Interviewer: The target is an Arc family DNA-binding protein from Acinetobacter.

Target sequence: MSDEVQFNLRIPAELKLRIAEVAKTNSRSINAEAQLRLEQSFENTKSYSEEEFEKAVNTFLEGFFTASVQACQMSIDQLHAQHGDNLIGDQKLYLEATKLMQSQYKRYLDKLPMFKKKPT

Starting minibinder: SIAKRVAKVLERMVRLLARQNGLSEEEVKSAKKSGKKFVKMVTKLEKKAKKEGKEETVRFMERVLHVLERIADMLEEMLAQFRRLIRRRRRRR

Co-folded model of the target and the binder:
């Protein structure tokens, strides 16, 4: 490719150091990093990739199911604190239903991350 | 649109979470704030993908949305069964 041109800028030294650091982290030249960022700056909004979408979805679901499991556990703990371990009647029905809900939330949590490989 | 459907699914899921007892007002508020950020991201991505003709990206987003809708449906049915168990006991009196 021979359509590239030289484009000289004067920028704060701190900004050059930041670009150099990010370029090193991303295993590419300062020029390649700067070019990528300039290209991105002409977008109307910050662009999102399929990877960023997947990450956001999985982060949300992980938080949601974790909070749901914790809420179920709080209800279980409160029930036992109030009535002990020998529950009967309506309280036992509530306990068992809450445990079933919690197990379903745990099952969904175990399926994460969806749509991408698990790193373990 | 995908963005509107995502917003509806997240609202459903937040409501289900709030009905669980044990979430503070701050936790509910935080979940709603995170949901708004996610909807904004989906809106921008959907608009860009359609403008650029990236049909694979749109189809992927639709598949993810379908899974989210099924999860919300299953959770809603689970809560309905829980409420029926509680209501049936009270009616026997």
């Amino acid at each position: 490719m021979s359509d590239e041109v030289q484009f000289n800028l004067r920028i704060p030294a701190e900004l050059k150091l930041r670009i150099a650091e990010v370029a090193k982290t991303n295993s590419r030249s300062i020029n390649a990093e700067a070019q990528l960022r300039l290209e991105q700056s002409f977008e109307n909004t910050k662009s999102y990739s399929e990877e960023e979408f997947e990450k956001a979805v999985n982060t949300f679901l992980e938080g949601f199911f974790t909070a749901s499991v914790q809420a179920c556990q709080m209800s279980i703990d409160q029930l036992h604190a109030q009535h002990g371990d020998n529950l009967i009647g309506d309280q036992k029905l509530y306990l068992e239903a809450t445990k079933l809900m919690q197990s379903q939330y745990k099952r969904y949590l175990d399926k994460l991350p969806m749509f991408k490989k698990k790193p373990t | 649109s995908i963005a509107k459907r995502v917003a509806k699914v997240l609202e459903r899921m937040v409501r289900l979470l709030a009905r669980q007892n044990g979430l503070s007002e701050e936790e509910v508020k935080s979940a709603k704030k995170s949901g708004k950020k996610f909807v904004k991201m989906v809106t921008k991505l959907e608009k860009k993908a359609k403008k650029e003709g990236k049909e694979e990206t749109v189809r992927f987003m639709e598949r993810v949305l379908h899974v989210l809708e099924r999860i919300a449906d299953m959770l809603e049915e689970m809560l309905a069964q829980f409420r029926r168990l509680i209501r049936r006991r009270r009616r026997r009196r």

Designer: All structures and binding effects here are computed, not measured.

Interviewer: The first variant changes the binder's K to Q at position 48 and V to Q at position 67. K48 has no steady partner, and V67 rests on the target's F115. What happens?

Designer: The pair is predicted to boost binding, making this the best design so far. Q48 grazes the target's S47 and Y48, and Q67 keeps F115. The binder's L23 and K44 also gain the target's A67 and Y48, respectively. The fit may be closer overall, though neither edit can be credited alone.

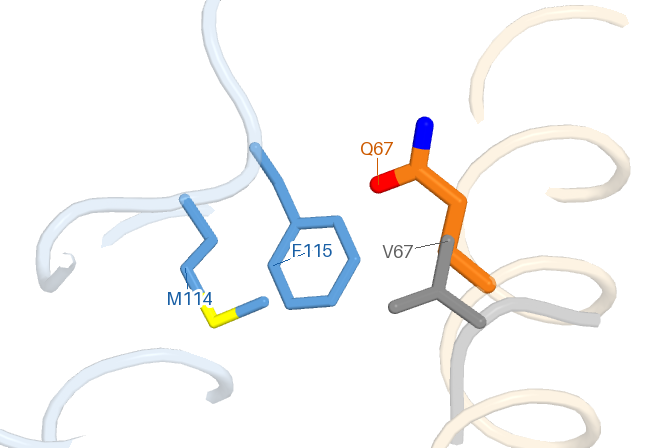
V to Q at position 67 near M114 and F115, with the old side chain gray, the new one orange and target residues blue. In every panel, a dashed line is a polar contact in that particular model; a bond that most other predictions lack is treated as absent in the text.

Interviewer: Building on that, what about Q to K at position 20 and E to R at position 56? Q20, in a loop, hydrogen-bonds to the target's S68 and Y105, while E56, in helix 3, brushes its E50.

Designer: That is computed to be unfavorable. R56 forms a salt bridge with E50, but K20 gives up the hydrogen bonds and lies against the target's M101. Lysine cannot accept a hydrogen bond as glutamine can, which may contribute.

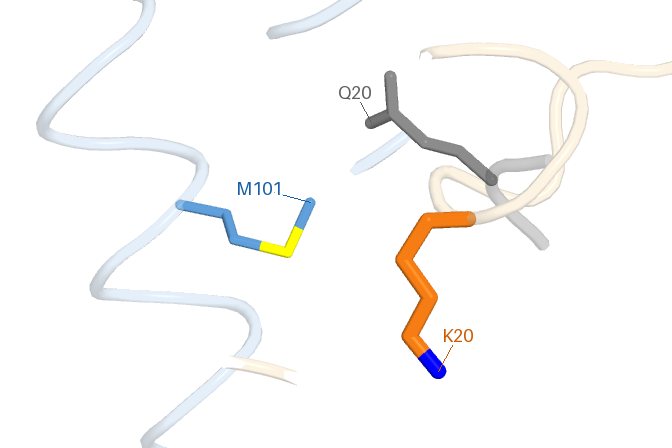
Q to K at position 20 near the target's M101, with the old binder laid onto the new pose.

Interviewer: Helix 3 takes F to Y at position 60 and L to I at position 68. F60 touches the target's E50 and F53, and L68 its L61 and F115.

Designer: Predicted binding is about the same, so the edits are not kept. Y60 trades F53 for a hydrogen bond to the target's E54, and I68 trades L61 for its V57. Gains and losses plausibly cancel.

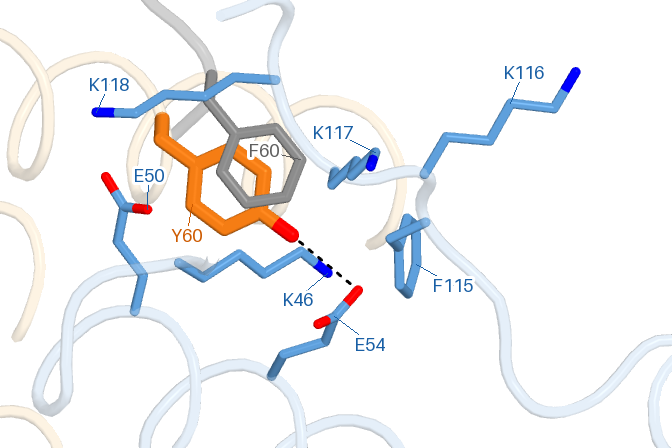
F to Y at position 60, with target residues including E50, E54 and F115.

Interviewer: And F to H at position 38? This helix 2 residue sits against the target's F53, A56 and V57.

Designer: It is predicted to diminish binding sharply, and no reliable bound arrangement emerges. That patch is nonpolar, so histidine's ring nitrogens would probably be buried without hydrogen-bond partners.

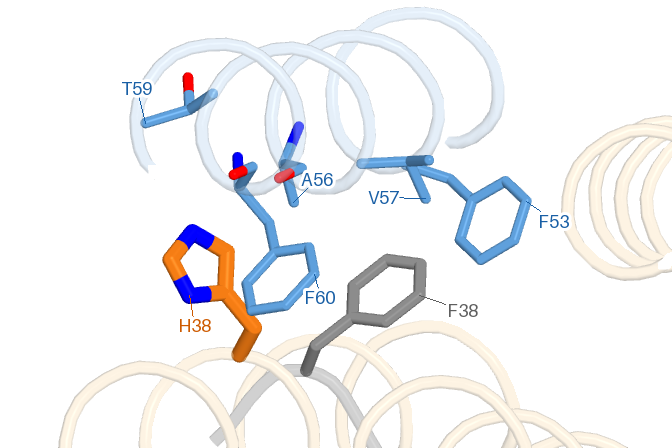
F to H at position 38, with target residues including F53, A56 and V57.

Interviewer: Suppose we make V to L at position 42 and Q to S at position 67. V42 meets the target's F53, and Q67 its F115.

Designer: The computed effect is unfavorable. Both new residues keep those partners, but the binder's F38 loses F53, and its L23 and M41 also lose contacts. Leucine may crowd the space around F53, although serine could share the blame.

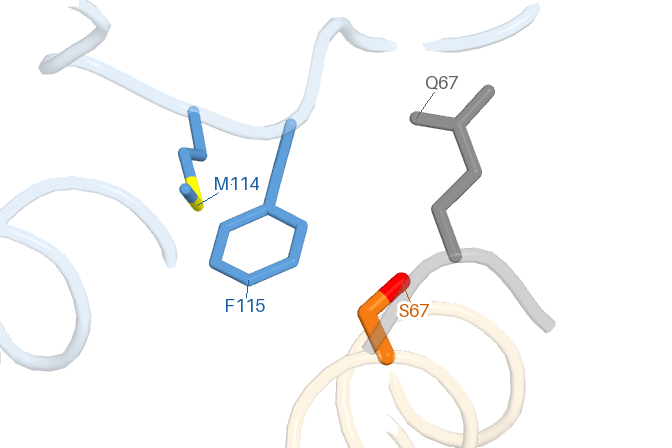
Q to S at position 67 beside the target's M114 and F115.

Interviewer: What of E to R at position 56 with Q to Y at position 67? The old residues skim the target's E50 and lean on its F115, respectively.

Designer: Together they are predicted to diminish binding. Y67 reaches the target's M114 as well as F115, while R56 only grazes its E43 and E50. The binder's M41 and K44 come away from the target's Y48, so a local gain may cost fit elsewhere.

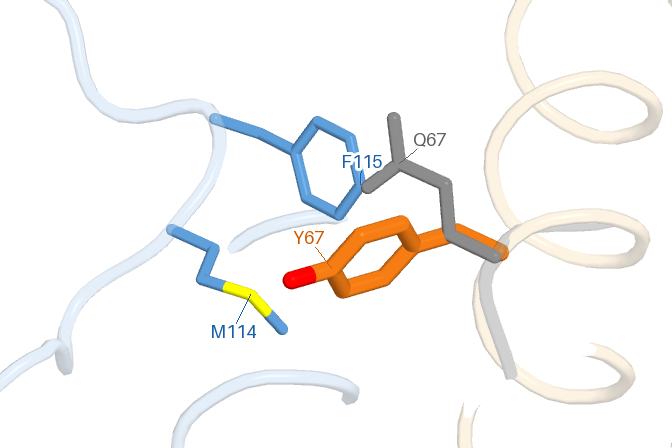
Q to Y at position 67 near the target's M114 and F115, with the old binder laid onto the new pose.

Interviewer: Near the end of helix 3, R89 forms a salt bridge with the target's D90 and touches its L93. How does R to Y at position 89 fare?

Designer: It is computed to be neutral and is not adopted. Y89 lies against both D90 and L93, suggesting that a ring's surface contact can stand in for the salt bridge.

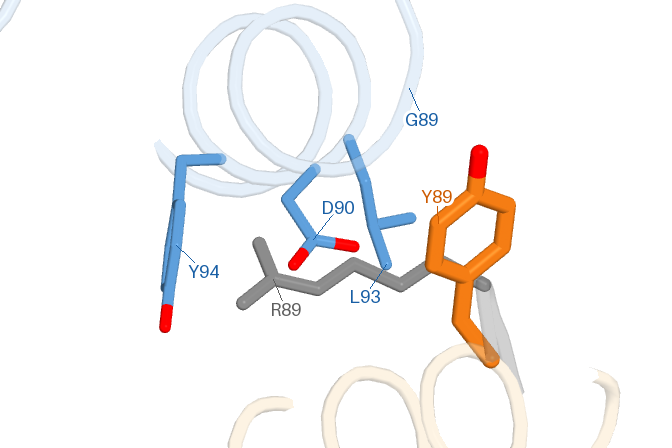
R to Y at position 89, with target residues including D90, L93 and Y94.

Interviewer: Consider E to L at position 27 and M to L at position 61. E27, in helix 2, just reaches the target's Q70, and M61, in helix 3, contacts its F53.

Designer: This variant is computed to be unfavorable. L27 meets the target's A67, which the binder's L23 loses, and the binder's L61 keeps F53. The contacts mostly change hands and do not explain the decline.

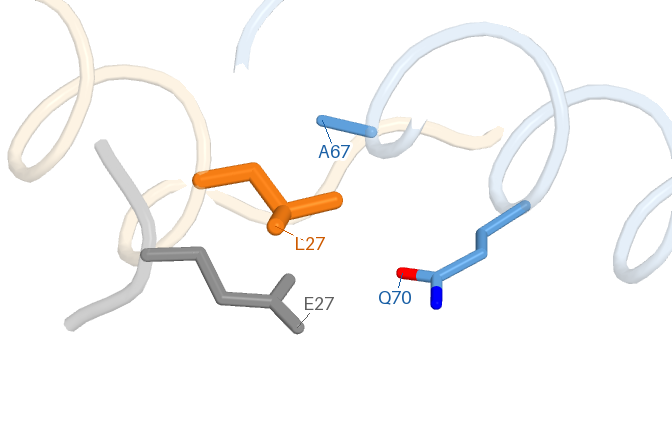
E to L at position 27 beside the target's A67 and Q70.

Interviewer: What does Q to Y at position 20 do alone? The glutamine hydrogen-bonds to the target's S68 and Y105.

Designer: It is predicted to diminish binding. Y20 finds no steady partner, and the binder's nearby L23 loses the target's A71. A rigid ring apparently cannot place its polar group where glutamine's flexible chain does.

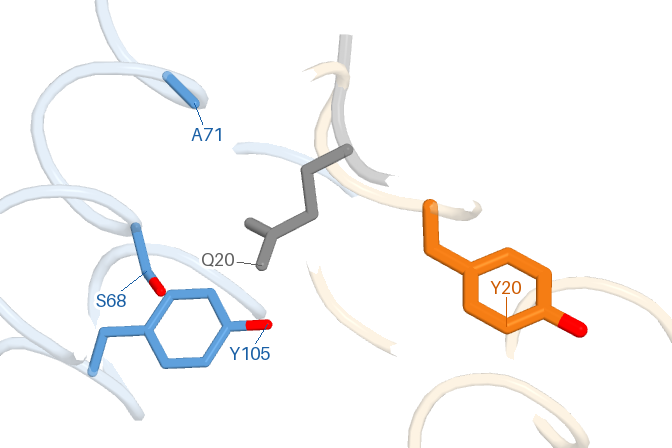
Q to Y at position 20 near the target's S68, A71 and Y105.

Interviewer: Helix 3 now gets M to S at position 78 and L to I at position 85. M78 lies across the target's M101, Q104 and Y105, and L85 touches its L93.

Designer: The pair comes out as unfavorable in the computation. I85 keeps L93 and adds the target's A97. S78 hydrogen-bonds to Q104 but reaches neither M101 nor Y105, and that lost nonpolar contact is the likelier cause.

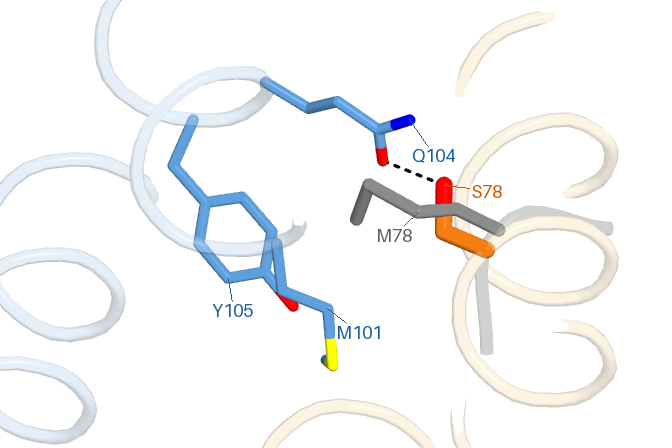
M to S at position 78 with the target's M101, Q104 and Y105.

Interviewer: How about L to A at position 45, in helix 2, where leucine touches the target's F53?

Designer: That edit is predicted to diminish binding. A45 has no lasting target contact, and the binder's F38 also loses F53. Leucine's reach seems to help seat this helix on the aromatic ring.

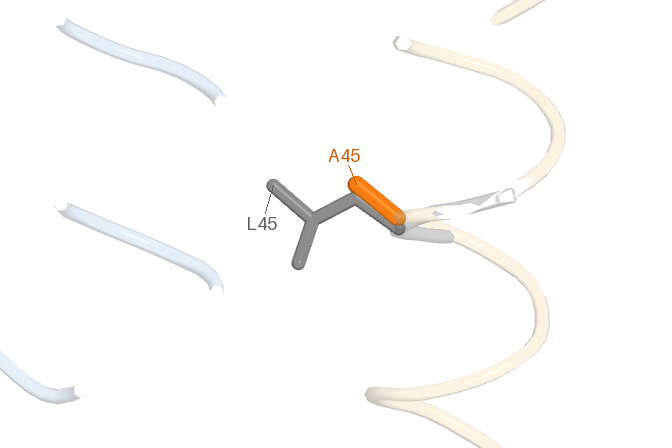
L to A at position 45, with the old binder laid onto the new pose and no target residue close enough to draw.

Interviewer: Take L to A at position 68 with R to V at position 89. L68 contacts the target's L61 and F115, and R89 its D90 and L93.

Designer: The computed result is strongly unfavorable, with no trustworthy placement of the binder. Alanine may leave a hollow in a nonpolar region, while valine offers neither arginine's charge nor tyrosine's broad surface. Either could matter.

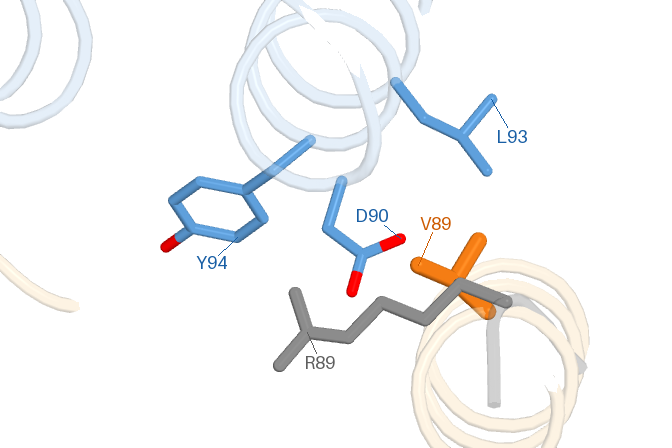
R to V at position 89 with the target's D90, L93 and Y94.

Interviewer: And L to F at position 23 with M to K at position 61? The loop residue L23 nestles against the target's A67 and A71, and M61 against its F53.

Designer: They are predicted to diminish binding greatly, and the complex cannot be modelled with confidence. Phenylalanine may be too bulky for that spot, or lysine may bury a charge beside F53.

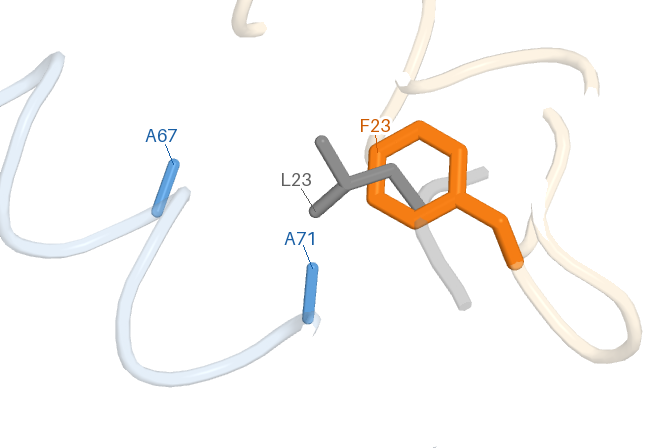
L to F at position 23 near the target's A67 and A71, with the variant laid onto the earlier design's pose.

Interviewer: Another variant has M to I at position 13 and Q to L at position 20. M13, in helix 1, spans the target's F60 and F64, and Q20 hydrogen-bonds to its S68 and Y105.

Designer: It is computed to be unfavorable. I13 keeps only F64, and L20 moves to the target's M101. The binder's N21 picks up a hydrogen bond to S68, but its L23 loses the target's A67 and A71. Every replacement of Q20 accompanies a predicted decline, suggesting that its amide helps position the loop.

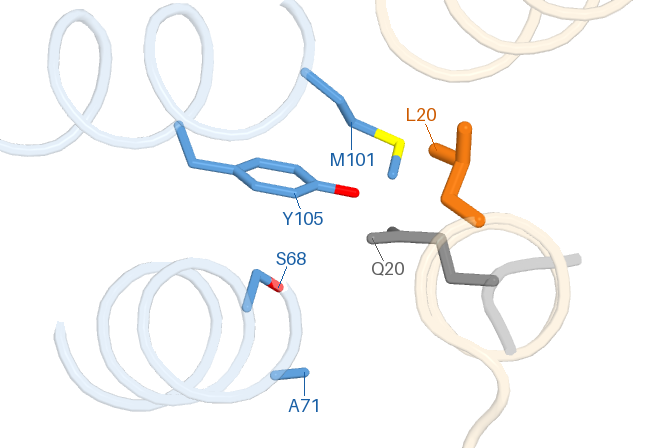
Q to L at position 20 with the target's S68, A71, M101 and Y105.

Interviewer: In helix 3, M74 makes only glancing contact with the target's Y108. What follows from M to E at position 74?

Designer: The edit is predicted to boost binding and joins the best design so far. E74 hydrogen-bonds to Y108, and the binder's L75 now touches that tyrosine too. A carboxylate is a good acceptor for a tyrosine hydroxyl, which probably turns a loose contact into a specific one.

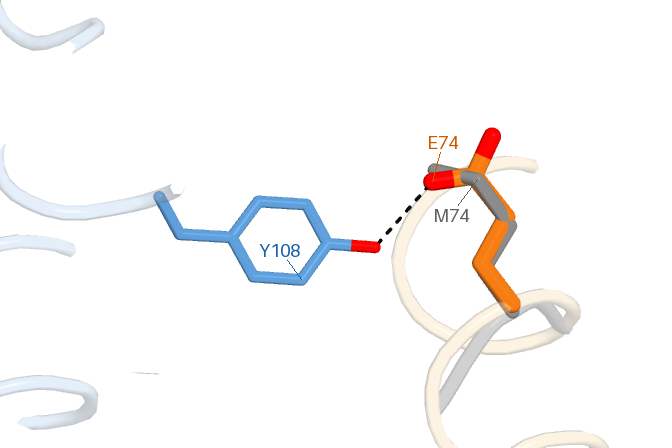
M to E at position 74 beside the target's Y108.

Interviewer: On that background, what about Q to M at position 67 and M to V at position 78? Q67 touches the target's F115, and M78 its M101, Q104 and Y105.

Designer: The computed effect is highly unfavorable. M67 keeps F115, but V78 falls short of Y105, and the binder's M13 and M41 lose the target's F60 and F53, respectively. Serine at 78 also misses Y105, so length may matter there, though neither edit is tested alone.

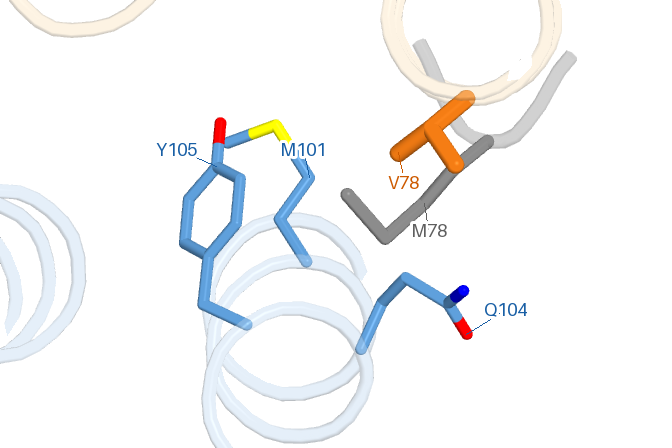
M to V at position 78 with the target's M101, Q104 and Y105.

Interviewer: Helix 2 takes F to L at position 38 and V to A at position 42. F38 covers the target's F53, A56 and V57, and V42 adjoins F53.

Designer: This pair is computed to be favorable and gives the new best design so far. L38 and A42 keep those partners. The binder's V14 and L45 gain the target's F60 and S49, respectively, though a few contacts elsewhere drop away. Smaller nonpolar side chains may let the helix settle better. Given the histidine result, position 38 appears to need nonpolar character more than a ring.

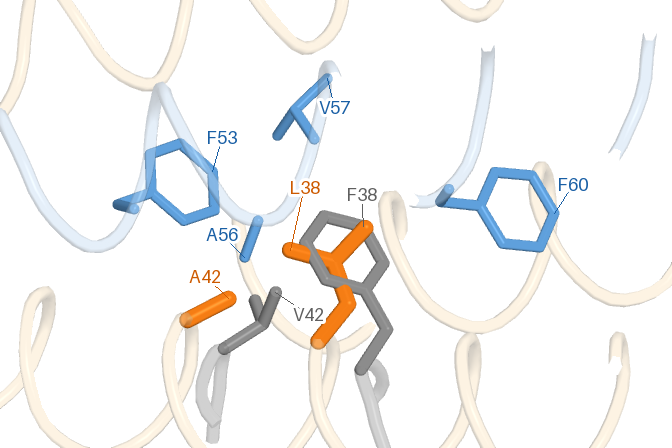
F to L at position 38 and V to A at position 42 with the target's F53, A56, V57 and F60.

Interviewer: From there, we have S to T at position 24 and F to Y at position 60. The loop residue S24 has no regular partner, and F60 now touches the target's E50 and E54.

Designer: Predicted binding is essentially unchanged, and neither edit is kept. T24 stays unengaged. Y60 meets the target's E50 and K117 and hydrogen-bonds to its F115 backbone, while the binder's R89 loses its salt bridge. Position 60 seems to accept either ring.

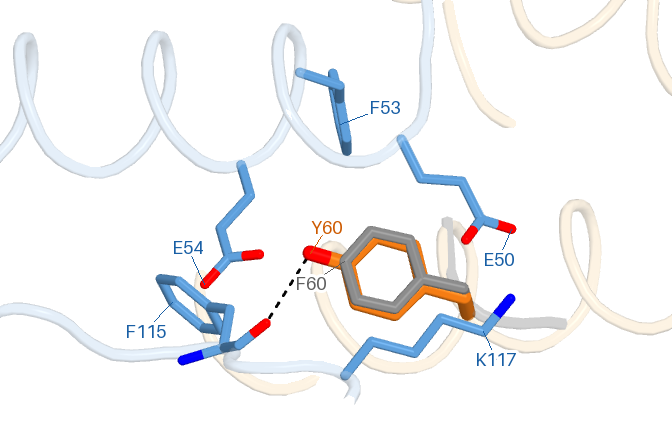
F to Y at position 60, with target residues including E50, F115 and K117.

Interviewer: What about F to Y at position 82 and R to S at position 92? In helix 3, F82 contacts the target's Y94, A97 and M101, while R92 has no steady partner.

Designer: They are computed to be neutral and are left out. Y82 keeps A97 and M101 but loses Y94, and S92 remains unengaged. The ring probably does the work at 82, with or without a hydroxyl.

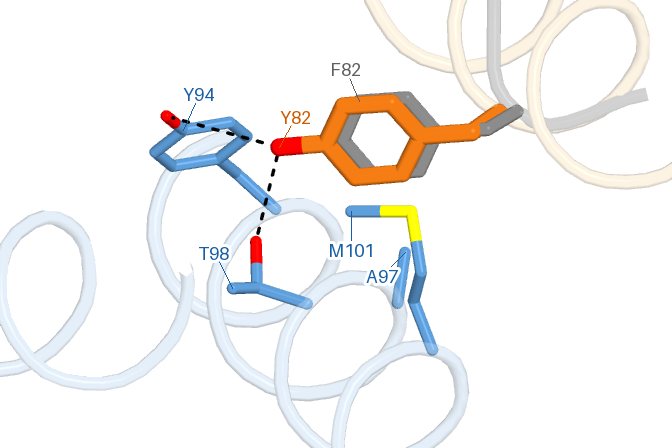
F to Y at position 82 with the target's Y94, A97, T98 and M101.

Interviewer: Which design is best overall?

Designer: The one carrying L38, A42, Q48, Q67 and E74. Together these edits are predicted to boost binding greatly over the start.

Final sequence: SIAKRVAKVLERMVRLLARQNGLSEEEVKSAKKSGKKLVKMATKLEKQAKKEGKEETVRFMERVLHQLERIADELEEMLAQFRRLIRRRRRRR

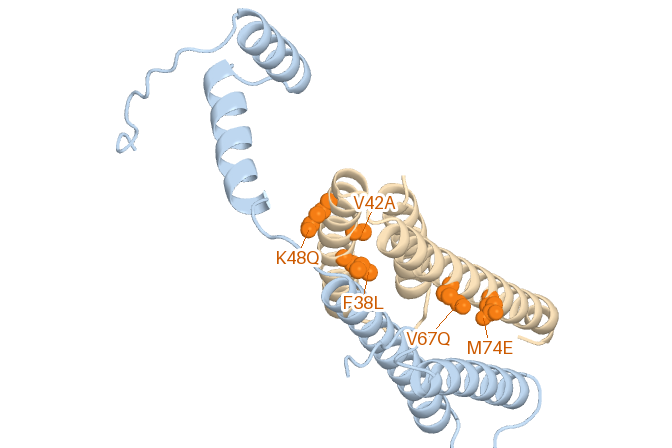
The whole final complex, with the target pale blue, the binder pale orange and side chains that differ from the start as orange spheres.

Interviewer: So what does this target want from a binder?

Designer: The predictions favor broad nonpolar coverage of its aromatic helical surface. Around the target's F53, that means binder leucines at 38 and 45, a small residue at 42 and methionines at 41 and 61. The binder's L10, M13, V14 and L17 cover the target's F60 and F64, and its L23 fits against A67 and A71. Along helix 3, the models favor a sizeable nonpolar residue at 68, a long one at 78 and rings at 60 and 82, with L75 against the target's F64 and Y105.

They also favor well-placed polar groups: the binder's Q20 for the target's S68 and Y105, and its E74 for Y108. Glutamines at 48 and 67 help as a pair. The predictions argue against replacing Q20, putting histidine at 38 or shortening L45, and, less certainly because those edits come in pairs, against small residues at 68 and 78, extra bulk at 23 and 42, or a charge at 61.